Client: How can a nanobody cover exposed hydrophobic side chains while also satisfying a serine-rich stretch and scattered charges? That is the problem at this site on human spectrin beta chain, non-erythrocytic 5 (SPTBN5).

The target sequence is TPTMEGSLEFKQHLLPGGRQPSSSSWDSCRGNLQGSSLSLFLDERMAAEKVASIALLDLTGARCERLRGRHGRKHTFSLRLTSGAEILFAAPSEEQAESWWRALGSTAA

The starting nanobody, numbered sequentially along its chain, is DVQLVESGGGLVQPGGSLRLSCAASGFIFTSYAVGWFRQAPGKEREFIGGISWRGGTNYYAVSVKGRFTISRDNSKNTLYLQMNSLRPEDTAVYYCAAKRSWSWELPSDYDYWGQGTLVTVSS

Computed backbone of the complex, before any changes:
């Protein structure tokens, strides 16, 4: 049973090694948090079948911060991985952003 | 079977342009980020740039930024590399590659590779 799942928008703010992309814009996904792993899928069918994820992120040692409407979206938070990568997320509502932030923060510890 | 097939390589004069294509089959193309690498004689394979699943993120090596543009057409399962203002130093075999990891620059992070297409920049 997943700890949390739902629709998110995401944006690669920093790449591994802390490098900046040449350009980055928001894209849509379904997130699925189980244990210390966050899986991202491009569509609902892939998420439901747990196939062809675009990312499987190990949250051990990660840091999660609320951004409160930065980067052109309202309900945002960031996830900084130990690799130096930083991914921005936007949830459909403030309640969902808070829920994701709390779930990711407790998992990353 | 998974295949990545590059095309469009050839001989071009300095200052010229070429467009490379990479046709993908045998896997769910949109689930992979894709990139271009090149390898000049006697050198290690060099990352050129990459583009994410729906093109939301792209990243270019400093040596080609501003001269090369990566794009993808997911309806045709094809990756492109537009190369402008070519220099003799761009002479290399160019490879396309696909990955599921979020790392861009390391060849070891790529799952599938094409066989390469030769680009020669010479007067």
């Amino acid at each position: 049973t997943p700890t949390m799942e739902g629709s998110l928008e995401f944006k690669q703010h920093l790449l591994p090694g802390g490098r900046q992309p040449s350009s980055s814009s928001w894209d849509s996904c379904r997130g699925n948090l189980q244990g210390s792993s966050l899986s991202l899928f491009l569509d609902e069918r892939m998420a439901a079948e747990k196939v062809a994820s675009i990312a499987l992120l190990d949250l051990t040692g990660a840091r999660c911060e609320r951004l409160r409407g930065r980067h052109g979206r309202k309900h945002t938070f960031s996830l900084r991985l130990t690799s130096g990568a930083e991914i921005l997320f936007a949830a459909p509502s403030e309640e969902q952003a808070e829920s994701w932030w709390r779930a990711l923060g407790s998992t990353a510890a | 079977d998974v295949q990545l097939v590059e095309s469009g390589g050839g001989l071009v004069q300095p200052g010229g342009s070429l467009r490379l294509s990479c046709a993908a089959s045998g896997f769910i193309f949109t689930s992979y980020a894709v990139g271009w690498f090149r390898q000049a004689p006697g050198k290690e394979r060099e990352f050129i740039g990459g583009i994410s699943w729906r093109g939301g993120t792209n990243y270019y090596a400093v040596s080609v930024k501003g001269r090369f543009t990566i794009s993808r057409d997911n309806s045709k399962n094809t990756l492109y590399l537009q190369m402008n203002s070519l220099r003799p130093e761009d002479t290399a075999v160019y490879y396309c590659a696909a990955k599921r990891s979020w790392s861009w620059e390391l060849p070891s992070d790529y799952d599938y590779w094409g066989q390469g297409t030769l680009v020669t920049v010479s007067s």

Consultant: All structures and outcomes here are computational predictions, plausible but not measured. Initially, the binder's CDR2 loop hydrogen-bonds along target Ser22 to Ser25, CDR3 covers a hydrophobic patch, and CDR1 touches target Ala52.

Client: What does p.Trp102Phe do in CDR3?

Consultant: It scores above the start and becomes the baseline. Both rings contact target Phe10, Gln12, Leu40, Ala55, Leu57 and Ile87. A hydrogen bond to the target Ile54 backbone gives way to one from the binder's backbone to target Gln12, which also gains a bond from binder Trp104. The smaller ring may let the loop settle better.

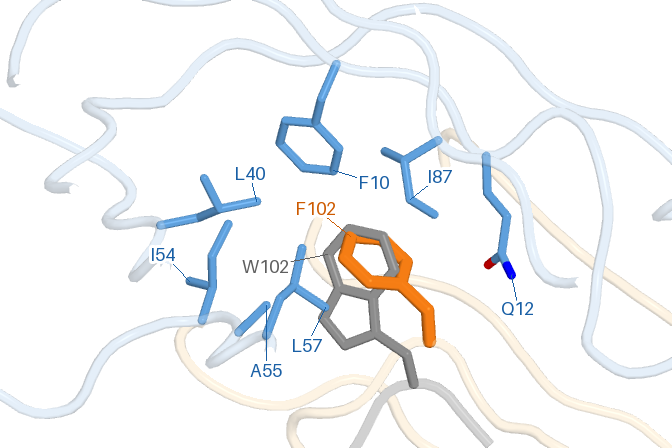
Binder p.Trp102Phe, old side chain gray and new orange, with target residues including Phe10, Gln12, Leu40 and Ile87 in blue. Dashes in these pictures mark polar contacts in a single prediction; only those that persist from model to model count as bonds in the text.

Client: And p.Trp104Asp, further along that loop?

Consultant: It comes out far behind in the prediction. Tryptophan lies against target Leu15 and bonds to Gln12, whereas the aspartate variant has no reliable placement. A short, charged group probably cannot replace that broad ring.

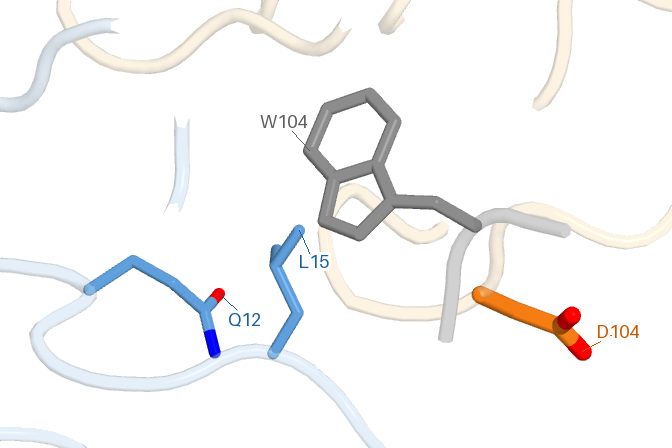
Binder p.Trp104Asp with target Gln12 and Leu15.

Client: What about its neighbor, p.Glu105Ser?

Consultant: This trial scores about level with the baseline, so glutamate stays. Serine gives up the salt bridge to target Arg19 and hardly reaches it, suggesting that this charge pair adds little.

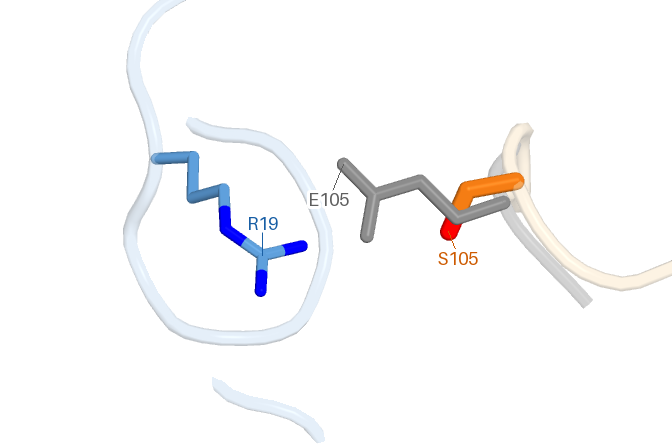
Binder p.Glu105Ser with target Arg19.

Client: How does p.Thr30His fare in CDR1?

Consultant: It is computed to be roughly neutral and is not kept. Threonine only grazes target Leu42 and Ile54. Histidine rests against Leu42, but binder Tyr59 loses a hydrogen bond to target Arg19.

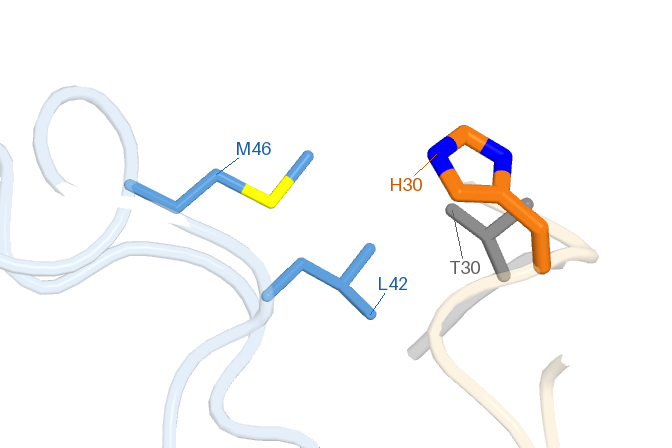
Binder p.Thr30His with target Leu42 and Met46.

Client: And p.Thr30Ser?

Consultant: It comes out about even, leaving the baseline unchanged. Serine just brushes target Leu42, so threonine's methyl group seems dispensable.

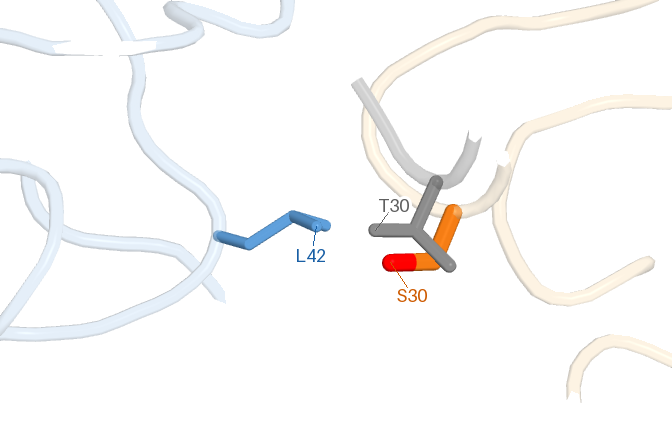
Binder p.Thr30Ser with target Leu42.

Client: And p.Thr30Arg?

Consultant: This substitution is computed to be favorable and is carried forward. Arginine lies against target Leu42, although it approaches the similarly charged Arg45. Histidine also reaches Leu42 without benefit, so the contacts do not fully explain the gain.

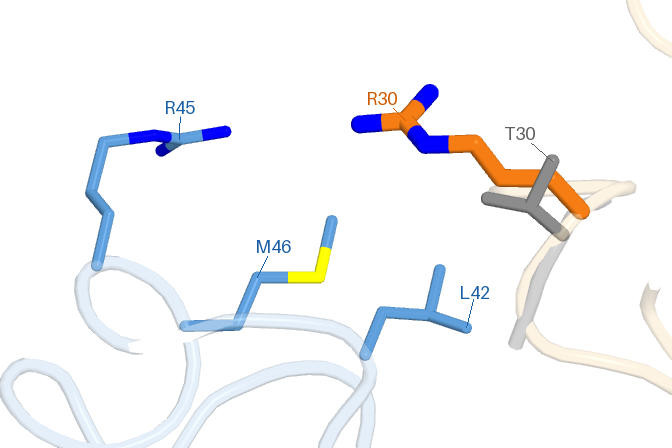
Binder p.Thr30Arg with target Leu42, Arg45 and Met46.

Client: What happens with p.Asn58His/p.Ser101Arg, spanning CDR2 and CDR3?

Consultant: The pair scores far below the baseline. His58 keeps the backbone bonds to target Ser22 and Ser23 but loses asparagine's side-chain bond to Ser23. Arg101, like serine, scarcely meets target Ile54, and binder Trp104 comes off target Leu15. Either substitution could be responsible.

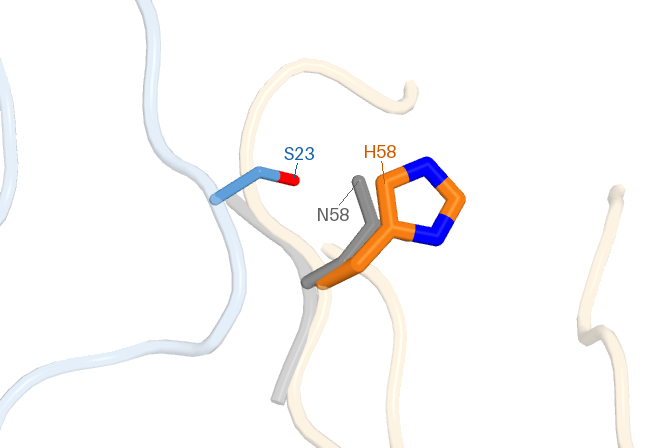
Binder p.Asn58His with target Ser23.

Client: What of p.Asn58Tyr/p.Phe102Thr?

Consultant: It is computed to be strongly unfavorable, with no dependable binding geometry. It removes both the asparagine that bonds to target Ser23 and the ring covering the hydrophobic patch; their separate costs are unknown.

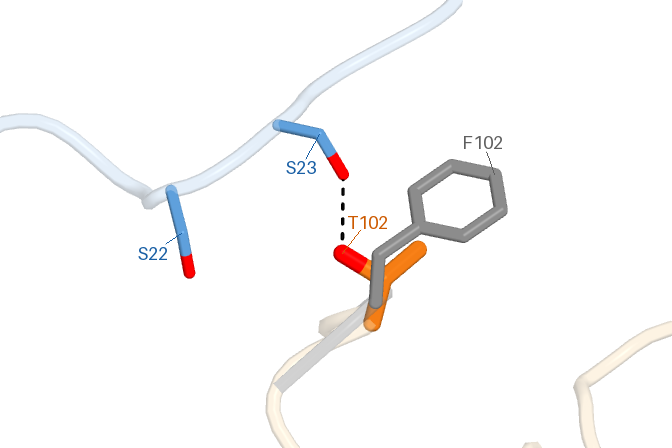
Binder p.Phe102Thr, with the old binder overlaid on the new pose and target Ser22 and Ser23 drawn.

Client: How about p.Gly56Glu/p.Ser101Ile/p.Glu105Tyr, in the same two loops?

Consultant: Together they come out far behind in the prediction. Ile101 adds contact with target Ile54 and Ala55, and Tyr105 with target Pro16 and Arg19. Glu56 retains glycine's backbone bonds to target Ser25 but puts negative charge beside Asp27, while binder Asn58 loses its side-chain bond to target Ser23. Repulsion and lost bonds may outweigh the extra packing.

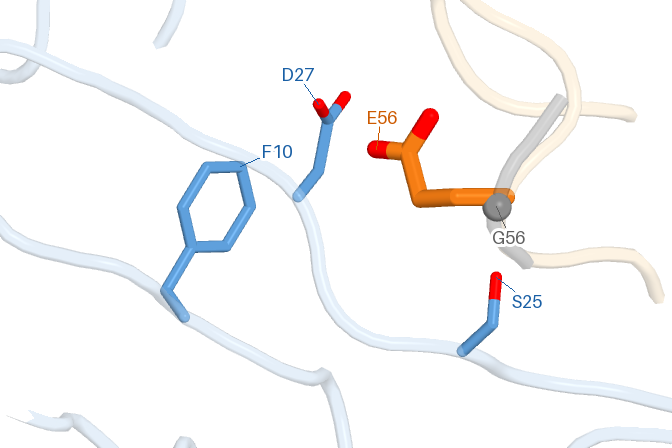
Binder p.Gly56Glu with target Phe10, Ser25 and Asp27.

Client: And p.Asn58Thr/p.Arg100Thr/p.Ser101Gly?

Consultant: This trial comes out ahead in the prediction, and all three join the baseline. Thr58 preserves asparagine's bonds to target Ser22 and Ser23. Thr100 stays against target Ile54 but loses arginine's bond to the Ser53 backbone. Gly101 gains a backbone-to-backbone bond with target Ile54, perhaps through glycine's conformational freedom, and binder Arg30 gains a salt bridge to target Asp43. No single substitution can take the credit.

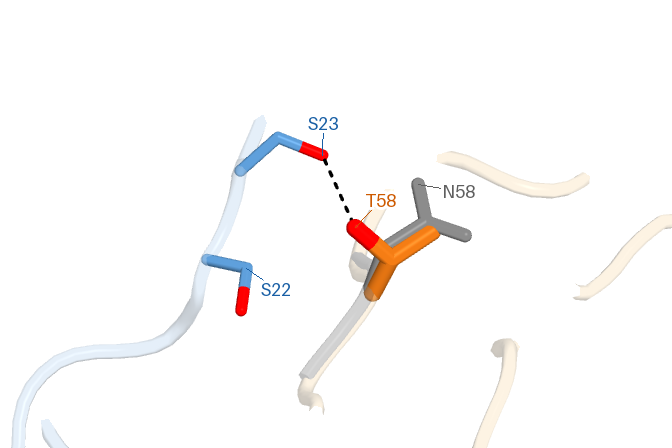
Binder p.Asn58Thr with target Ser22 and Ser23.

Client: What does p.Trp53Lys/p.Thr58Asn do within CDR2?

Consultant: It scores far below the baseline, and the binder cannot be placed with confidence. Trp53 covers target Phe10 and Ile54, a surface ill suited to lysine's charge. Since earlier baselines accommodate Asn58, losing the ring is the likelier cause, though it is not isolated.

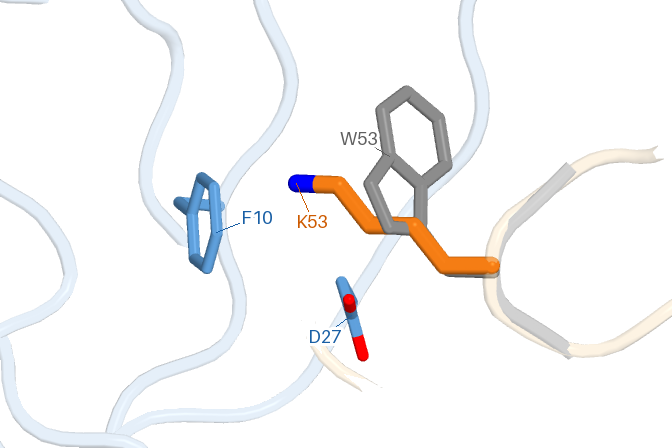
Binder p.Trp53Lys, with the old binder overlaid on the new pose and target Phe10 and Asp27 drawn.

Client: Back in CDR3, what about p.Phe102Ile?

Consultant: That is computed to be highly unfavorable. Isoleucine keeps contact with target Gln12, Leu57 and Ile87 but loses Phe10, Leu40 and Ala55, and binder Arg30 loses its salt bridge. Hydrophobicity alone seems insufficient: a flat ring spans this patch better than a branched chain.

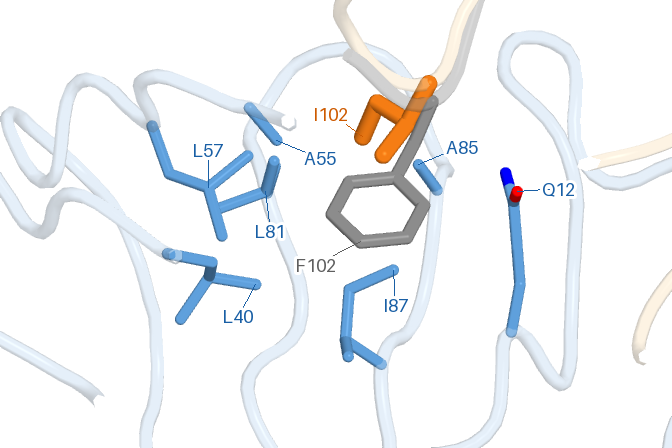
Binder p.Phe102Ile with target residues including Gln12, Leu40, Ala55, Leu57 and Ile87.

Client: How does p.Thr57Pro/p.Thr58Asn fare in CDR2?

Consultant: The pair comes out far behind in the prediction, without a trustworthy pose. In the baseline, Thr57 rests on target Pro21 and Thr58 bonds to target Ser22 and Ser23. Proline may distort this paired backbone, though Asn58 could contribute.

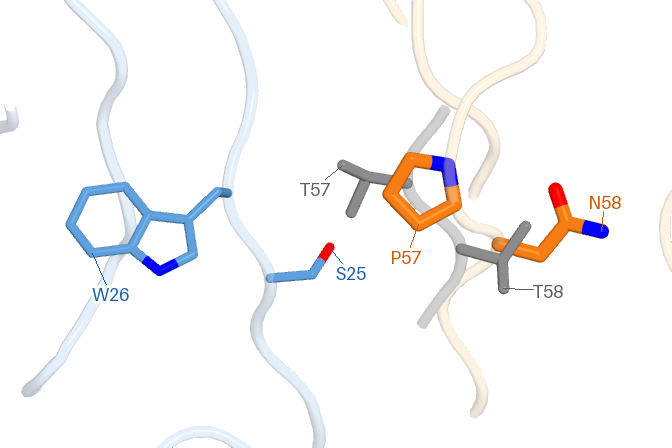
Binder p.Thr57Pro/p.Thr58Asn, with the old binder overlaid on the new pose and target Ser25 and Trp26 drawn.

Client: And p.Thr58Asn/p.Gly101Asp?

Consultant: It scores far below the baseline, with placement too uncertain to assign contacts. Aspartate may disturb glycine's backbone bond to target Ile54 and bring charge against a hydrophobic surface, but its effect cannot be separated from that of Asn58.

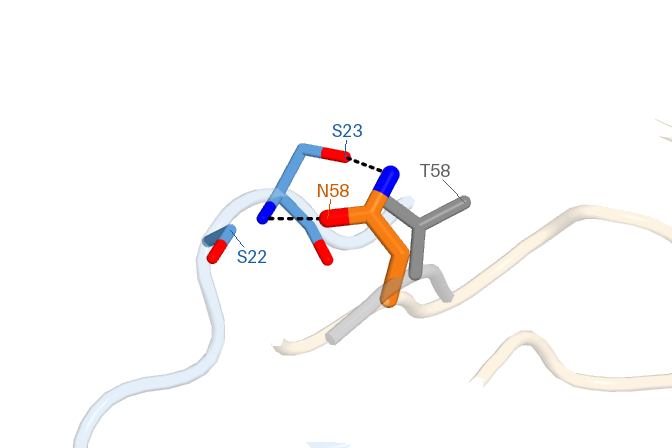
Binder p.Thr58Asn with target Ser22 and Ser23.

Client: Which variant ranks highest overall?

Consultant: The one carrying p.Thr30Arg/p.Asn58Thr/p.Arg100Thr/p.Ser101Gly/p.Trp102Phe, which scores far above the start and has a confidently predicted interface.

Its sequence is DVQLVESGGGLVQPGGSLRLSCAASGFIFRSYAVGWFRQAPGKEREFIGGISWRGGTTYYAVSVKGRFTISRDNSKNTLYLQMNSLRPEDTAVYYCAAKTGFSWELPSDYDYWGQGTLVTVSS

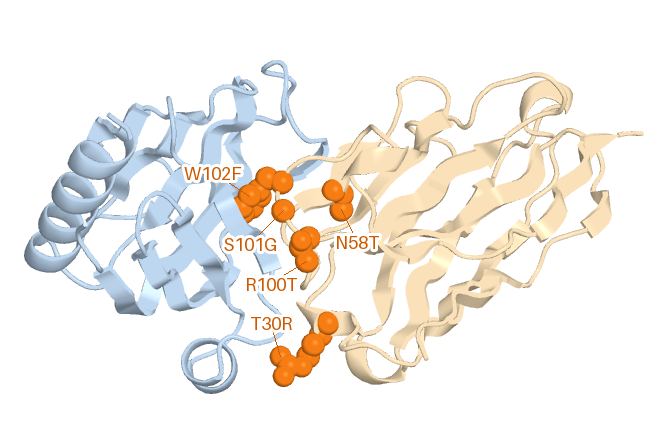
The final complex, target pale blue and binder pale orange, with side chains that differ from the start as orange spheres.

Client: So what does this target want from a binder?

Consultant: The predictions favor aromatic coverage: binder Phe102 across the hydrophobic patch, Trp104 against target Leu15 and, less certainly, Trp53 against target Phe10 and Ile54. They also favor backbone pairing, with binder Gly56 and a small polar Thr58 along the serine stretch, and Gly101, accompanied by Thr100, beside target Ile54. At the edges, arginine is preferred at binder position 30, while 105 tolerates serine.

They disfavor exchanging those rings for charged or branched side chains. Combined substitutions also suggest avoiding acidic residues at binder positions 56 and 101, proline at 57, and bulky side chains at 58 and 101.